# Mutating a minibinder against a Halobacterium DUF188 protein

The target was a DUF188 family protein from Halobacterium, possibly a single domain of it.

Target sequence: MQAVAIDTNALLLPATQPLRLFEELDRLLGDYDAVVPQAVHDELVALAAGAGETASAASVGVDLATDRCGTLRTDVSYADDALHALAVSEDVDAVVTNDGPLKERVLDAGTPVIHLRGRTQLTITRP

Starting binder, 81 residues: QSEEERSYAAFLAFLDAENFTPEQREFMRETFEANLPFFARRDRKISSAENFEEARREFFRTIFLMQYPEQKEVFEEEAAQ

The target site had two main parts. One ran from Pro14 to Phe22, offering small side chains and exposed backbone, with Arg119 nearby. The other ran from Glu53 along a helix bearing Ser56, Ser59, Val60, Leu64 and the acidic pair Asp63 and Asp67. The binder faced them with its second and third helices.

All structures and binding effects were computed, not measured. Each step mutated the parent sequence, the best design up to that point. Below, residues belong to the binder unless assigned to the target.

## Step 1: p.Phe27Met, p.Phe39Leu, p.Arg41Asn, p.Met66His

Phe27 lay against target Gln17, Pro18 and Arg119, Phe39 touched target Ala15, and Arg41 formed a salt bridge with target Asp67. Met66 reached target Thr16, Glu53, Thr54 and Ala57. After these mutations, the binder was predicted to lose affinity relative to the parent sequence. No reliable pose emerged, though losing the charge pair may have contributed.

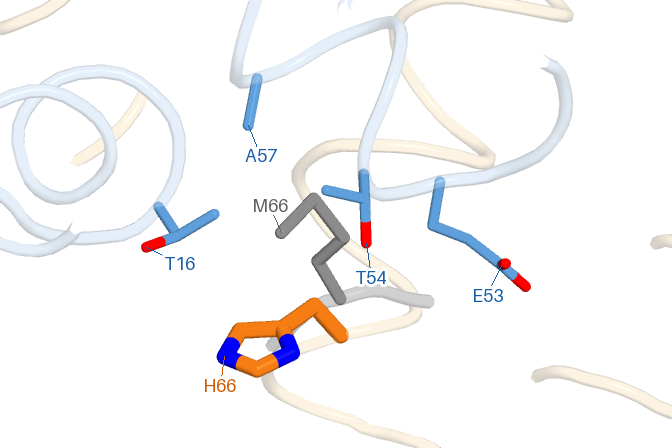
Overlay of p.Met66His on the parent pose near target Thr16, Glu53, Thr54 and Ala57, with the old side chain gray, the new one orange and target residues blue. In every panel, a dashed line is a polar contact in that particular model; the discussion ignores those that don't recur across predictions.

## Step 2: p.Thr31Trp, p.Ala34Glu, p.Asn35Ile, p.Lys72Tyr

Thr31 touched target Thr16 and Gln17, Ala34 met target Pro18 and Arg20, and Asn35 hydrogen-bonded to the target backbone at Pro14 and Leu19. Loop residue Lys72 grazed target Glu53. Predicted binding placed the variant far below the parent sequence. Its contacts were uncertain, but an isoleucine side chain cannot replace asparagine's hydrogen bonds.

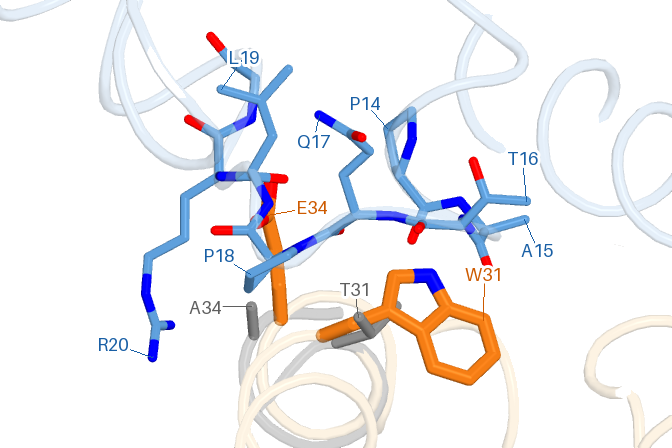
Overlay of p.Thr31Trp and p.Ala34Glu on the parent pose, beside target Pro14 through Leu21.

## Step 3: p.Thr31Ser, p.Ala34Ser, p.Arg42Pro, p.Leu65Ser

Thr31 and Ala34 faced the target around Gln17 and Pro18, Arg42 brushed target Ser59, and Leu65 rested on target Glu53. The mutated complex was expected to form far less readily. It could not be modelled confidently, but proline, lacking a backbone amide hydrogen, may have disrupted the second helix.

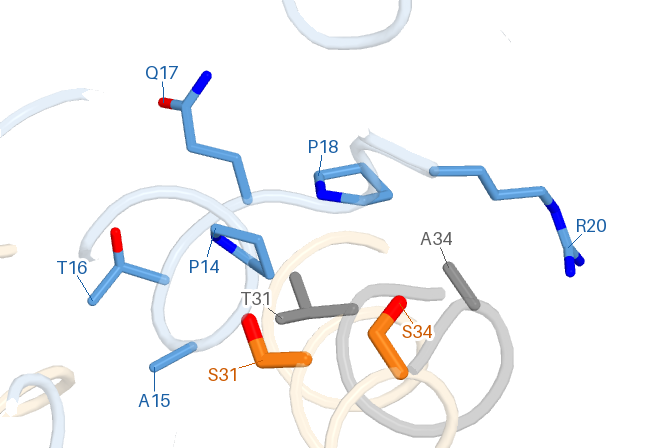
Overlay of p.Thr31Ser and p.Ala34Ser on the parent pose, near target Thr16, Gln17, Pro18 and Arg20.

## Step 4: p.Phe27Leu, p.Asp43Gly, p.Thr62Ser, p.Met66Ala

Phe27 covered target Pro18, Thr62 hydrogen-bonded to target Ser56, and Met66 spanned both parts of the site. Asp43 had no steady partner. Predicted binding trailed that of the parent sequence. The pose was uncertain, though the smaller side chains probably buried less surface.

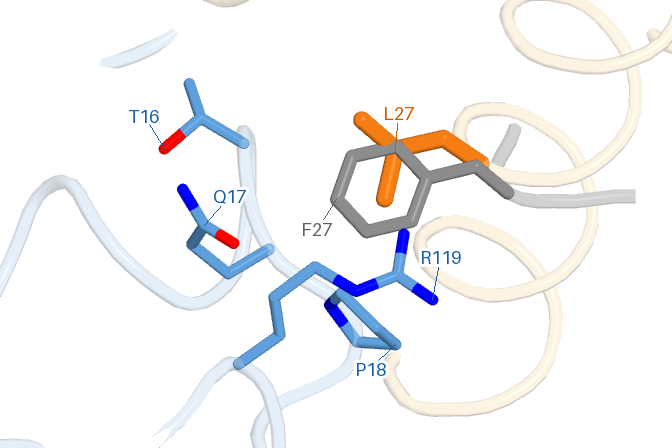
Close-up of p.Phe27Leu with target Thr16, Gln17, Pro18 and Arg119.

## Step 5: p.Arg42His, p.Met66Asn

Arg42 only skimmed target Ser59, whereas Met66 nestled between target Thr16 and Ala57. With both replaced, the binder showed a loss in predicted affinity. No dependable pose explained this, but short, polar asparagine may have sacrificed methionine's nonpolar packing.

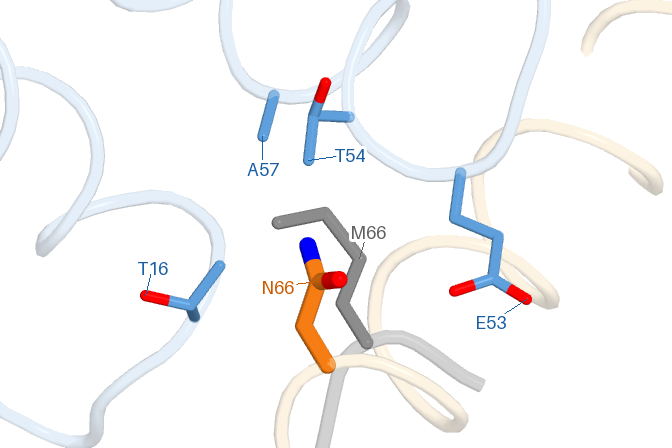
Close-up of p.Met66Asn with target Thr16, Glu53, Thr54 and Ala57.

## Step 6: p.Arg41His, p.Thr62His, p.Met66Asn, p.Gln67Arg

Arg41 paired with target Asp67, Thr62 and Met66 touched target Glu53, and Gln67 hydrogen-bonded to the backbone of target Thr16. The prediction put this variant far below the parent sequence. Its placement was unresolved, but mostly neutral histidine was probably a poor substitute in the salt bridge.

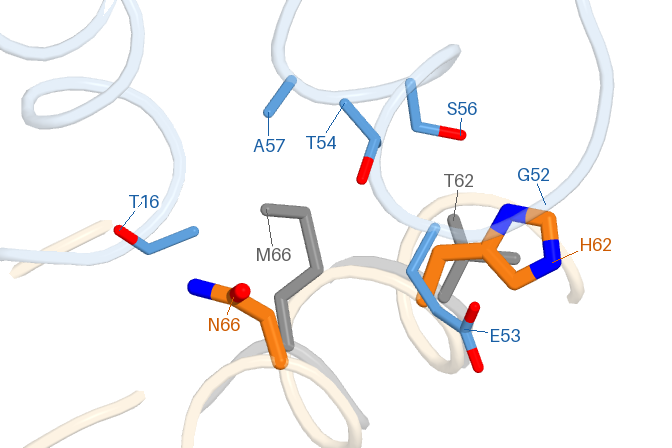
Overlay of p.Met66Asn and p.Thr62His on the parent pose, near target Thr16, Glu53 and Ser56.

## Step 7: p.Ile63Val, p.Lys72Gln

Ile63 contacted target Ala15, and Lys72 scarcely reached target Glu53. Upon mutation, the complex was predicted to form far less readily. No trustworthy pose resulted, and the old contacts did not explain so large a loss from such modest changes.

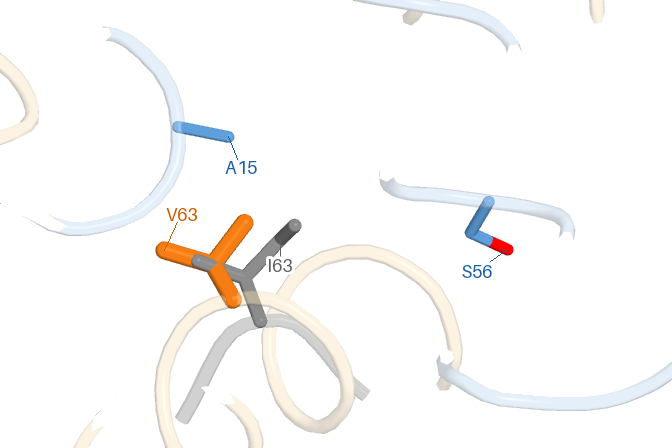
Close-up of p.Ile63Val with target Ala15 and Ser56.

## Step 8: p.Glu30Met, p.Ala34Gln, p.Gln67Tyr, p.Lys72Tyr

Glu30 and Ala34 lay against target Pro18, Gln67 held target Thr16, and Lys72 was peripheral. Computed binding fell far behind that of the parent sequence. Larger residues may have crowded this stretch of the target, although the new contacts remained unknown.

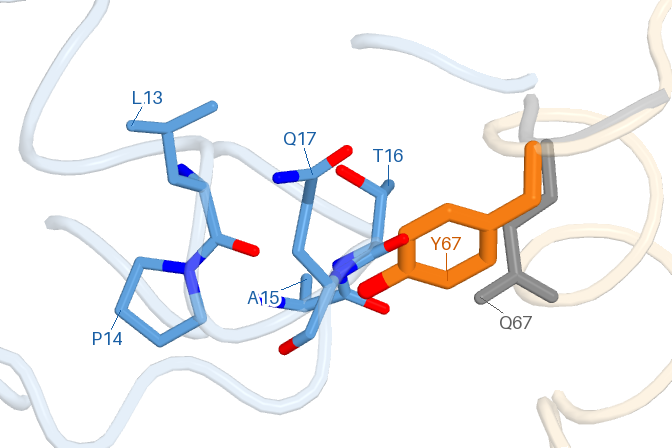
Overlay of p.Gln67Tyr on the parent pose, beside target Leu13 through Gln17.

## Step 9: p.Phe38Ile, p.Gln67Tyr

Phe38 lay across target Asp63, Leu64 and Asp67, while Gln67 bonded to target Thr16. After the exchange, predicted affinity dropped sharply. With no reliable pose, either the lost ring at 38 or the added bulk at 67 could have been responsible.

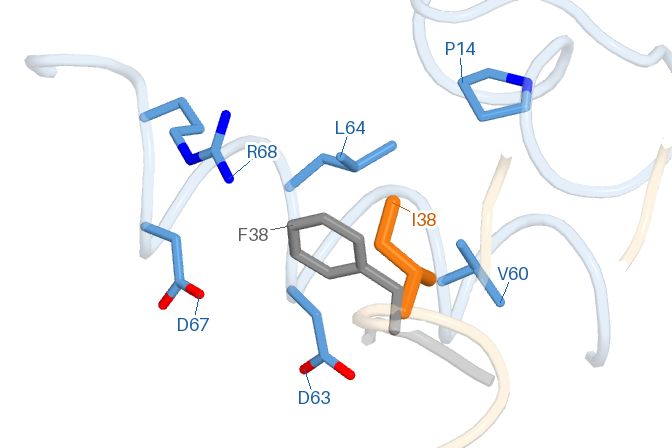
Overlay of p.Phe38Ile on the parent pose, near target Asp63, Leu64 and Asp67.

## Step 10: p.Ala34Gln, p.Phe38Tyr, p.Arg42Glu, p.Ile63Val

The old residues touched target Pro18, Leu64, Ser59 (faintly) and Ala15, respectively. Modelling placed the variant far below the parent sequence. Its geometry was unsettled, but glutamate may have been repelled by the target's acidic helix, and the mutations at 34 and 63 had both accompanied earlier losses.

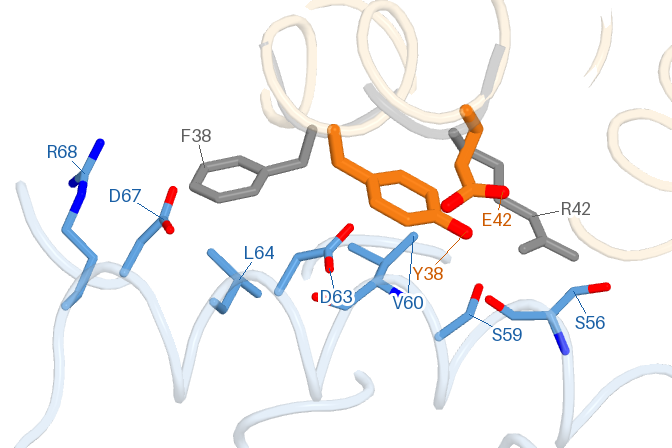
Overlay of p.Phe38Tyr and p.Arg42Glu on the parent pose, near target Ser59, Asp63, Leu64 and Asp67.

## Step 11: p.Thr31Phe, p.Ile63Phe

Thr31 and Ile63 together contacted target Ala15 through Gln17. With phenylalanine at both, the complex was expected to form less readily. No clear pose was found; the rings may have been too bulky so near the target backbone.

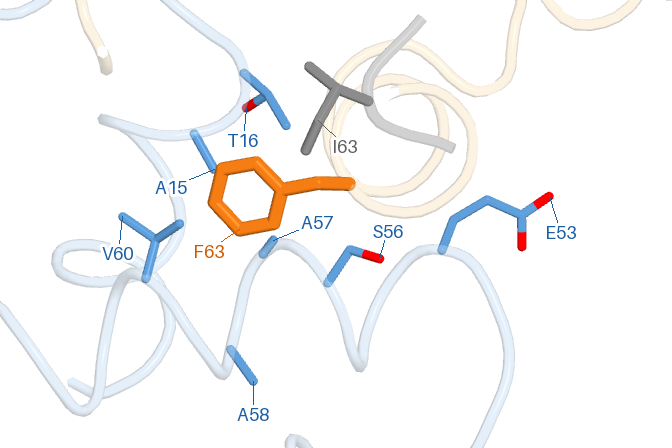
Overlay of p.Ile63Phe on the parent pose, near target Ala15, Ser56, Ala57 and Val60.

## Step 12: p.Thr31Ile, p.Arg42His, p.Thr62Gly, p.Met66Asn

In the parent sequence, still the starting design, Thr31 touched target Thr16 and Gln17, Arg42 grazed target Ser59, Thr62 bonded to target Ser56, and Met66 bridged the site. Predicted binding by the variant far surpassed the parent's, and all four mutations were carried forward.

Ile31 covered target Ala15 through Pro18, and His42 hydrogen-bonded to target Ser59. Gly62 made little contact, while Asn66 kept only target Glu53 and Thr54. Elsewhere, Glu30 and Arg41 gained salt bridges to target Arg119 and Asp63, respectively, and Lys45 bonded to target Ser59. Phe38 let go of target Asp63, and Leu65 of target Glu53.

The mutations at 42 and 66 had lost ground in step 5, so the difference lay with Ile31, Gly62 or both. Isoleucine is branched like threonine but larger and nonpolar, which probably suited the target's alanine and proline. Glycine may have let the helices settle differently.

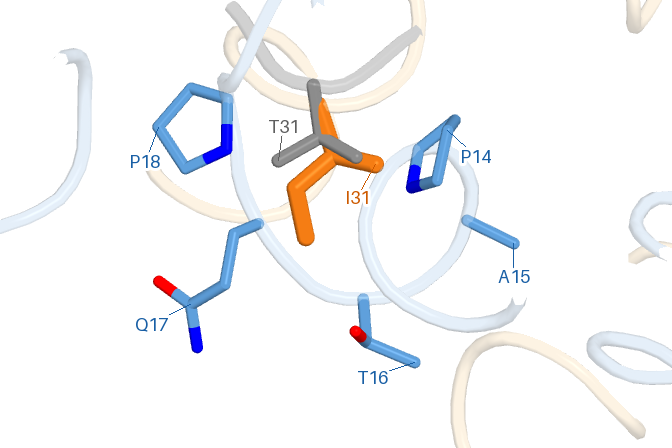
Close-up of p.Thr31Ile with target Pro14 through Pro18.

## Step 13: p.Asn35Arg, p.Arg41Glu, p.Phe59Val, p.Ile63Leu

Asn35 bonded to the target backbone, and Arg41 paired with target Asp63 and Asp67. Phe59 covered target Ser56 and Val60, while Ile63 now met target Ser56 and Ala57. After these mutations, the binder showed a large predicted loss in affinity. The pose was unreliable, but charge repulsion at 41 and lost hydrogen bonds at 35 were plausible causes.

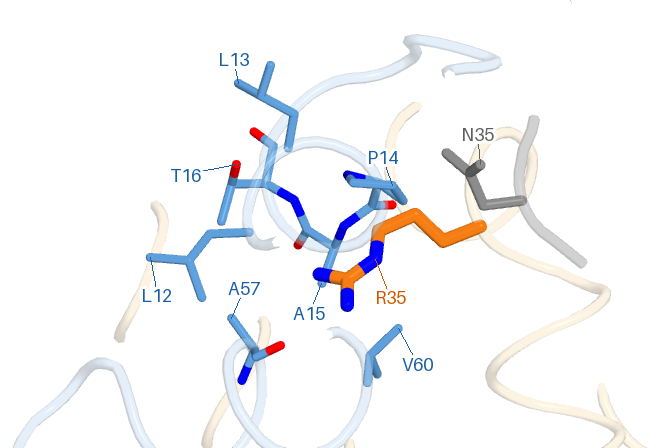
Overlay of p.Asn35Arg on the parent pose, near target Leu12 through Thr16, Ala57 and Val60.

## Step 14: p.Phe38Tyr, p.Glu76Ala

Phe38 rested against target Phe22 and Leu64, and loop residue Glu76 had no lasting target contact. The prediction placed the variant level with the parent sequence, which was retained. Tyr38 kept target Leu64 and hydrogen-bonded to target Arg68. That bond may have been offset by lost packing, including that of Phe27 against target Pro18 and Arg119.

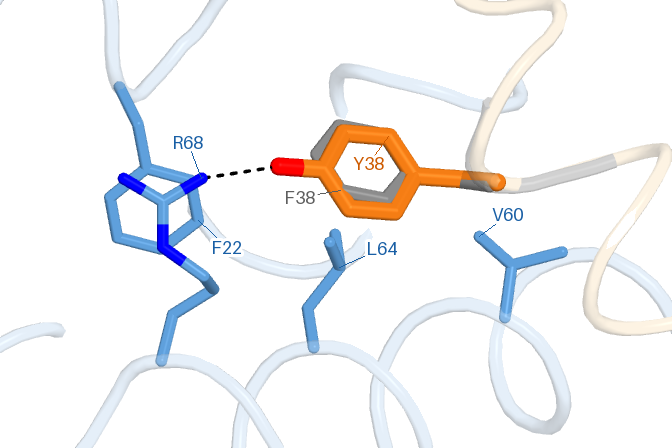
Close-up of p.Phe38Tyr with target Phe22, Val60, Leu64 and Arg68.

## Step 15: p.Glu18Tyr, p.Gln67Ile

Glu18 sat in a loop without a steady target partner, while Gln67 touched target Thr16 and bonded to its backbone. Upon mutation, the complex was predicted to form more readily, and this variant became the parent sequence.

Ile67 stayed against target Thr16 without the hydrogen bond, and Tyr18 made no consistent contact. Nonpolar packing may have outweighed a bond that competed with water, but the two mutations were not tested separately.

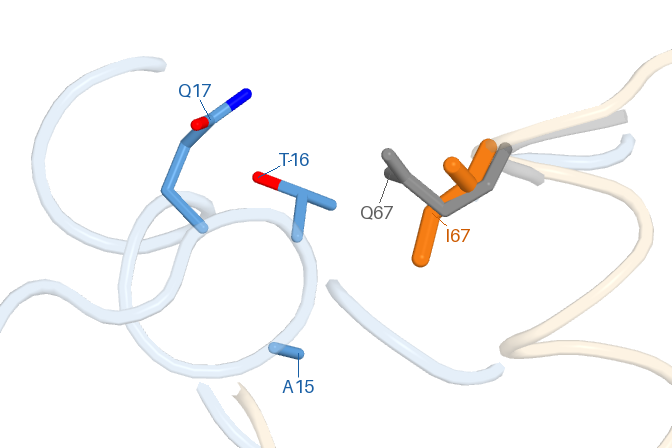
Close-up of p.Gln67Ile with target Ala15, Thr16 and Gln17.

## Step 16: p.Phe27Asn, p.Ala34Tyr, p.Asn66Tyr, p.Ile67Gln

Phe27 and Ala34 flanked target Pro18, Asn66 touched target Glu53 and Thr54, and Ile67 met target Thr16. Modelled binding trailed that of the parent sequence by a wide margin.

Asn27 hardly reached target Pro18, and Tyr34 lay on target Arg20 instead. Tyr66 added target Thr16 and Ala57, and Gln67 kept target Thr16, but His42 and Lys45 lost their bonds to target Ser59. Uncovering the proline and losing those bonds probably cost more than the new packing returned.

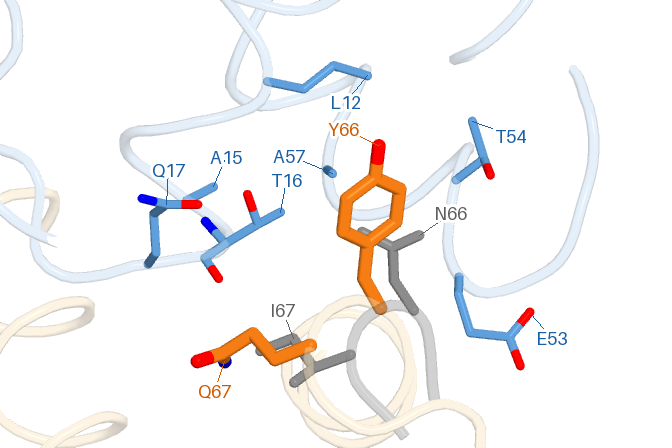
Close-up of p.Asn66Tyr and p.Ile67Gln with target Thr16, Glu53, Thr54 and Ala57.

## Step 17: p.Phe27Tyr, p.Gly62Thr

Phe27 lay against target Pro18 and Arg119, and Gly62 skimmed target Glu53 and Ser56. After both mutations, the binder was predicted to lose affinity, so neither was kept. Tyr27 retained the same partners, and Thr62 made fuller contact, but Phe59 lost its backbone hydrogen bond to target Ser56. Threonine may have displaced the third helix, although tyrosine's hydroxyl could also have mattered.

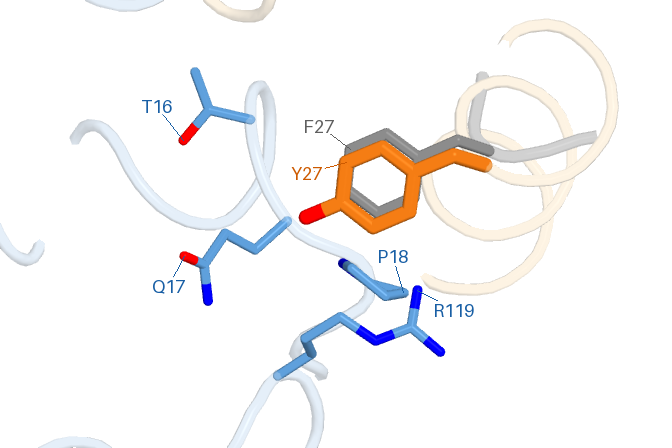
Close-up of p.Phe27Tyr with target Thr16, Gln17, Pro18 and Arg119.

## The resulting design

The best design came from step 15 and was predicted to bind far better than the start. It carried p.Glu18Tyr, p.Thr31Ile, p.Arg42His, p.Thr62Gly, p.Met66Asn and p.Gln67Ile.

Final sequence: QSEEERSYAAFLAFLDAYNFTPEQREFMREIFEANLPFFARHDRKISSAENFEEARREFFRGIFLNIYPEQKEVFEEEAAQ

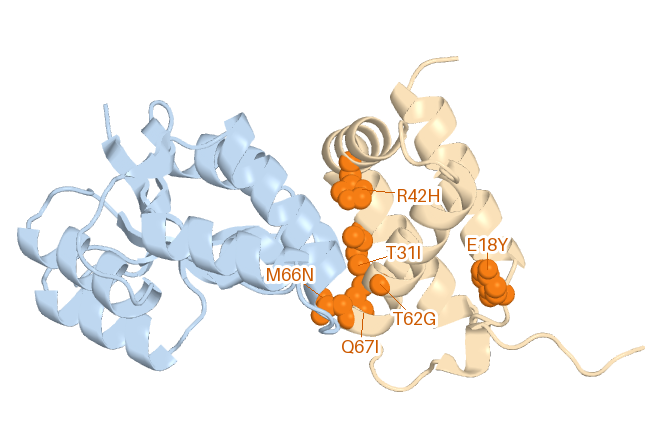
The whole final complex, with the target pale blue, the binder pale orange and side chains that differ from the start as orange spheres.

## What the target wanted

Because mutations came in groups, these preferences are inferences. Around target Ala15 to Pro18, the predictions favored closely fitted nonpolar side chains: phenylalanine at 27 and 39, isoleucine at 31 and small alanine at 34. Asn35 supplied hydrogen bonds to the target backbone, and Glu30 paired with target Arg119.

Along the target helix, they favored an aromatic ring at 38 against target Leu64, positive Arg41 and Lys45 facing the aspartates, and a hydrogen-bonding residue at 42 for target Ser59. In the binder's third helix, the preferred combination was hydrophobic Phe59, Ile63 and Ile67 with compact Gly62 and Asn66.

The predictions disfavored variants that placed aromatic bulk at 31, enlarged Ala34, replaced Phe27, Asn35 or Ile63, removed the positive charge at 41, or put proline or an acid at 42.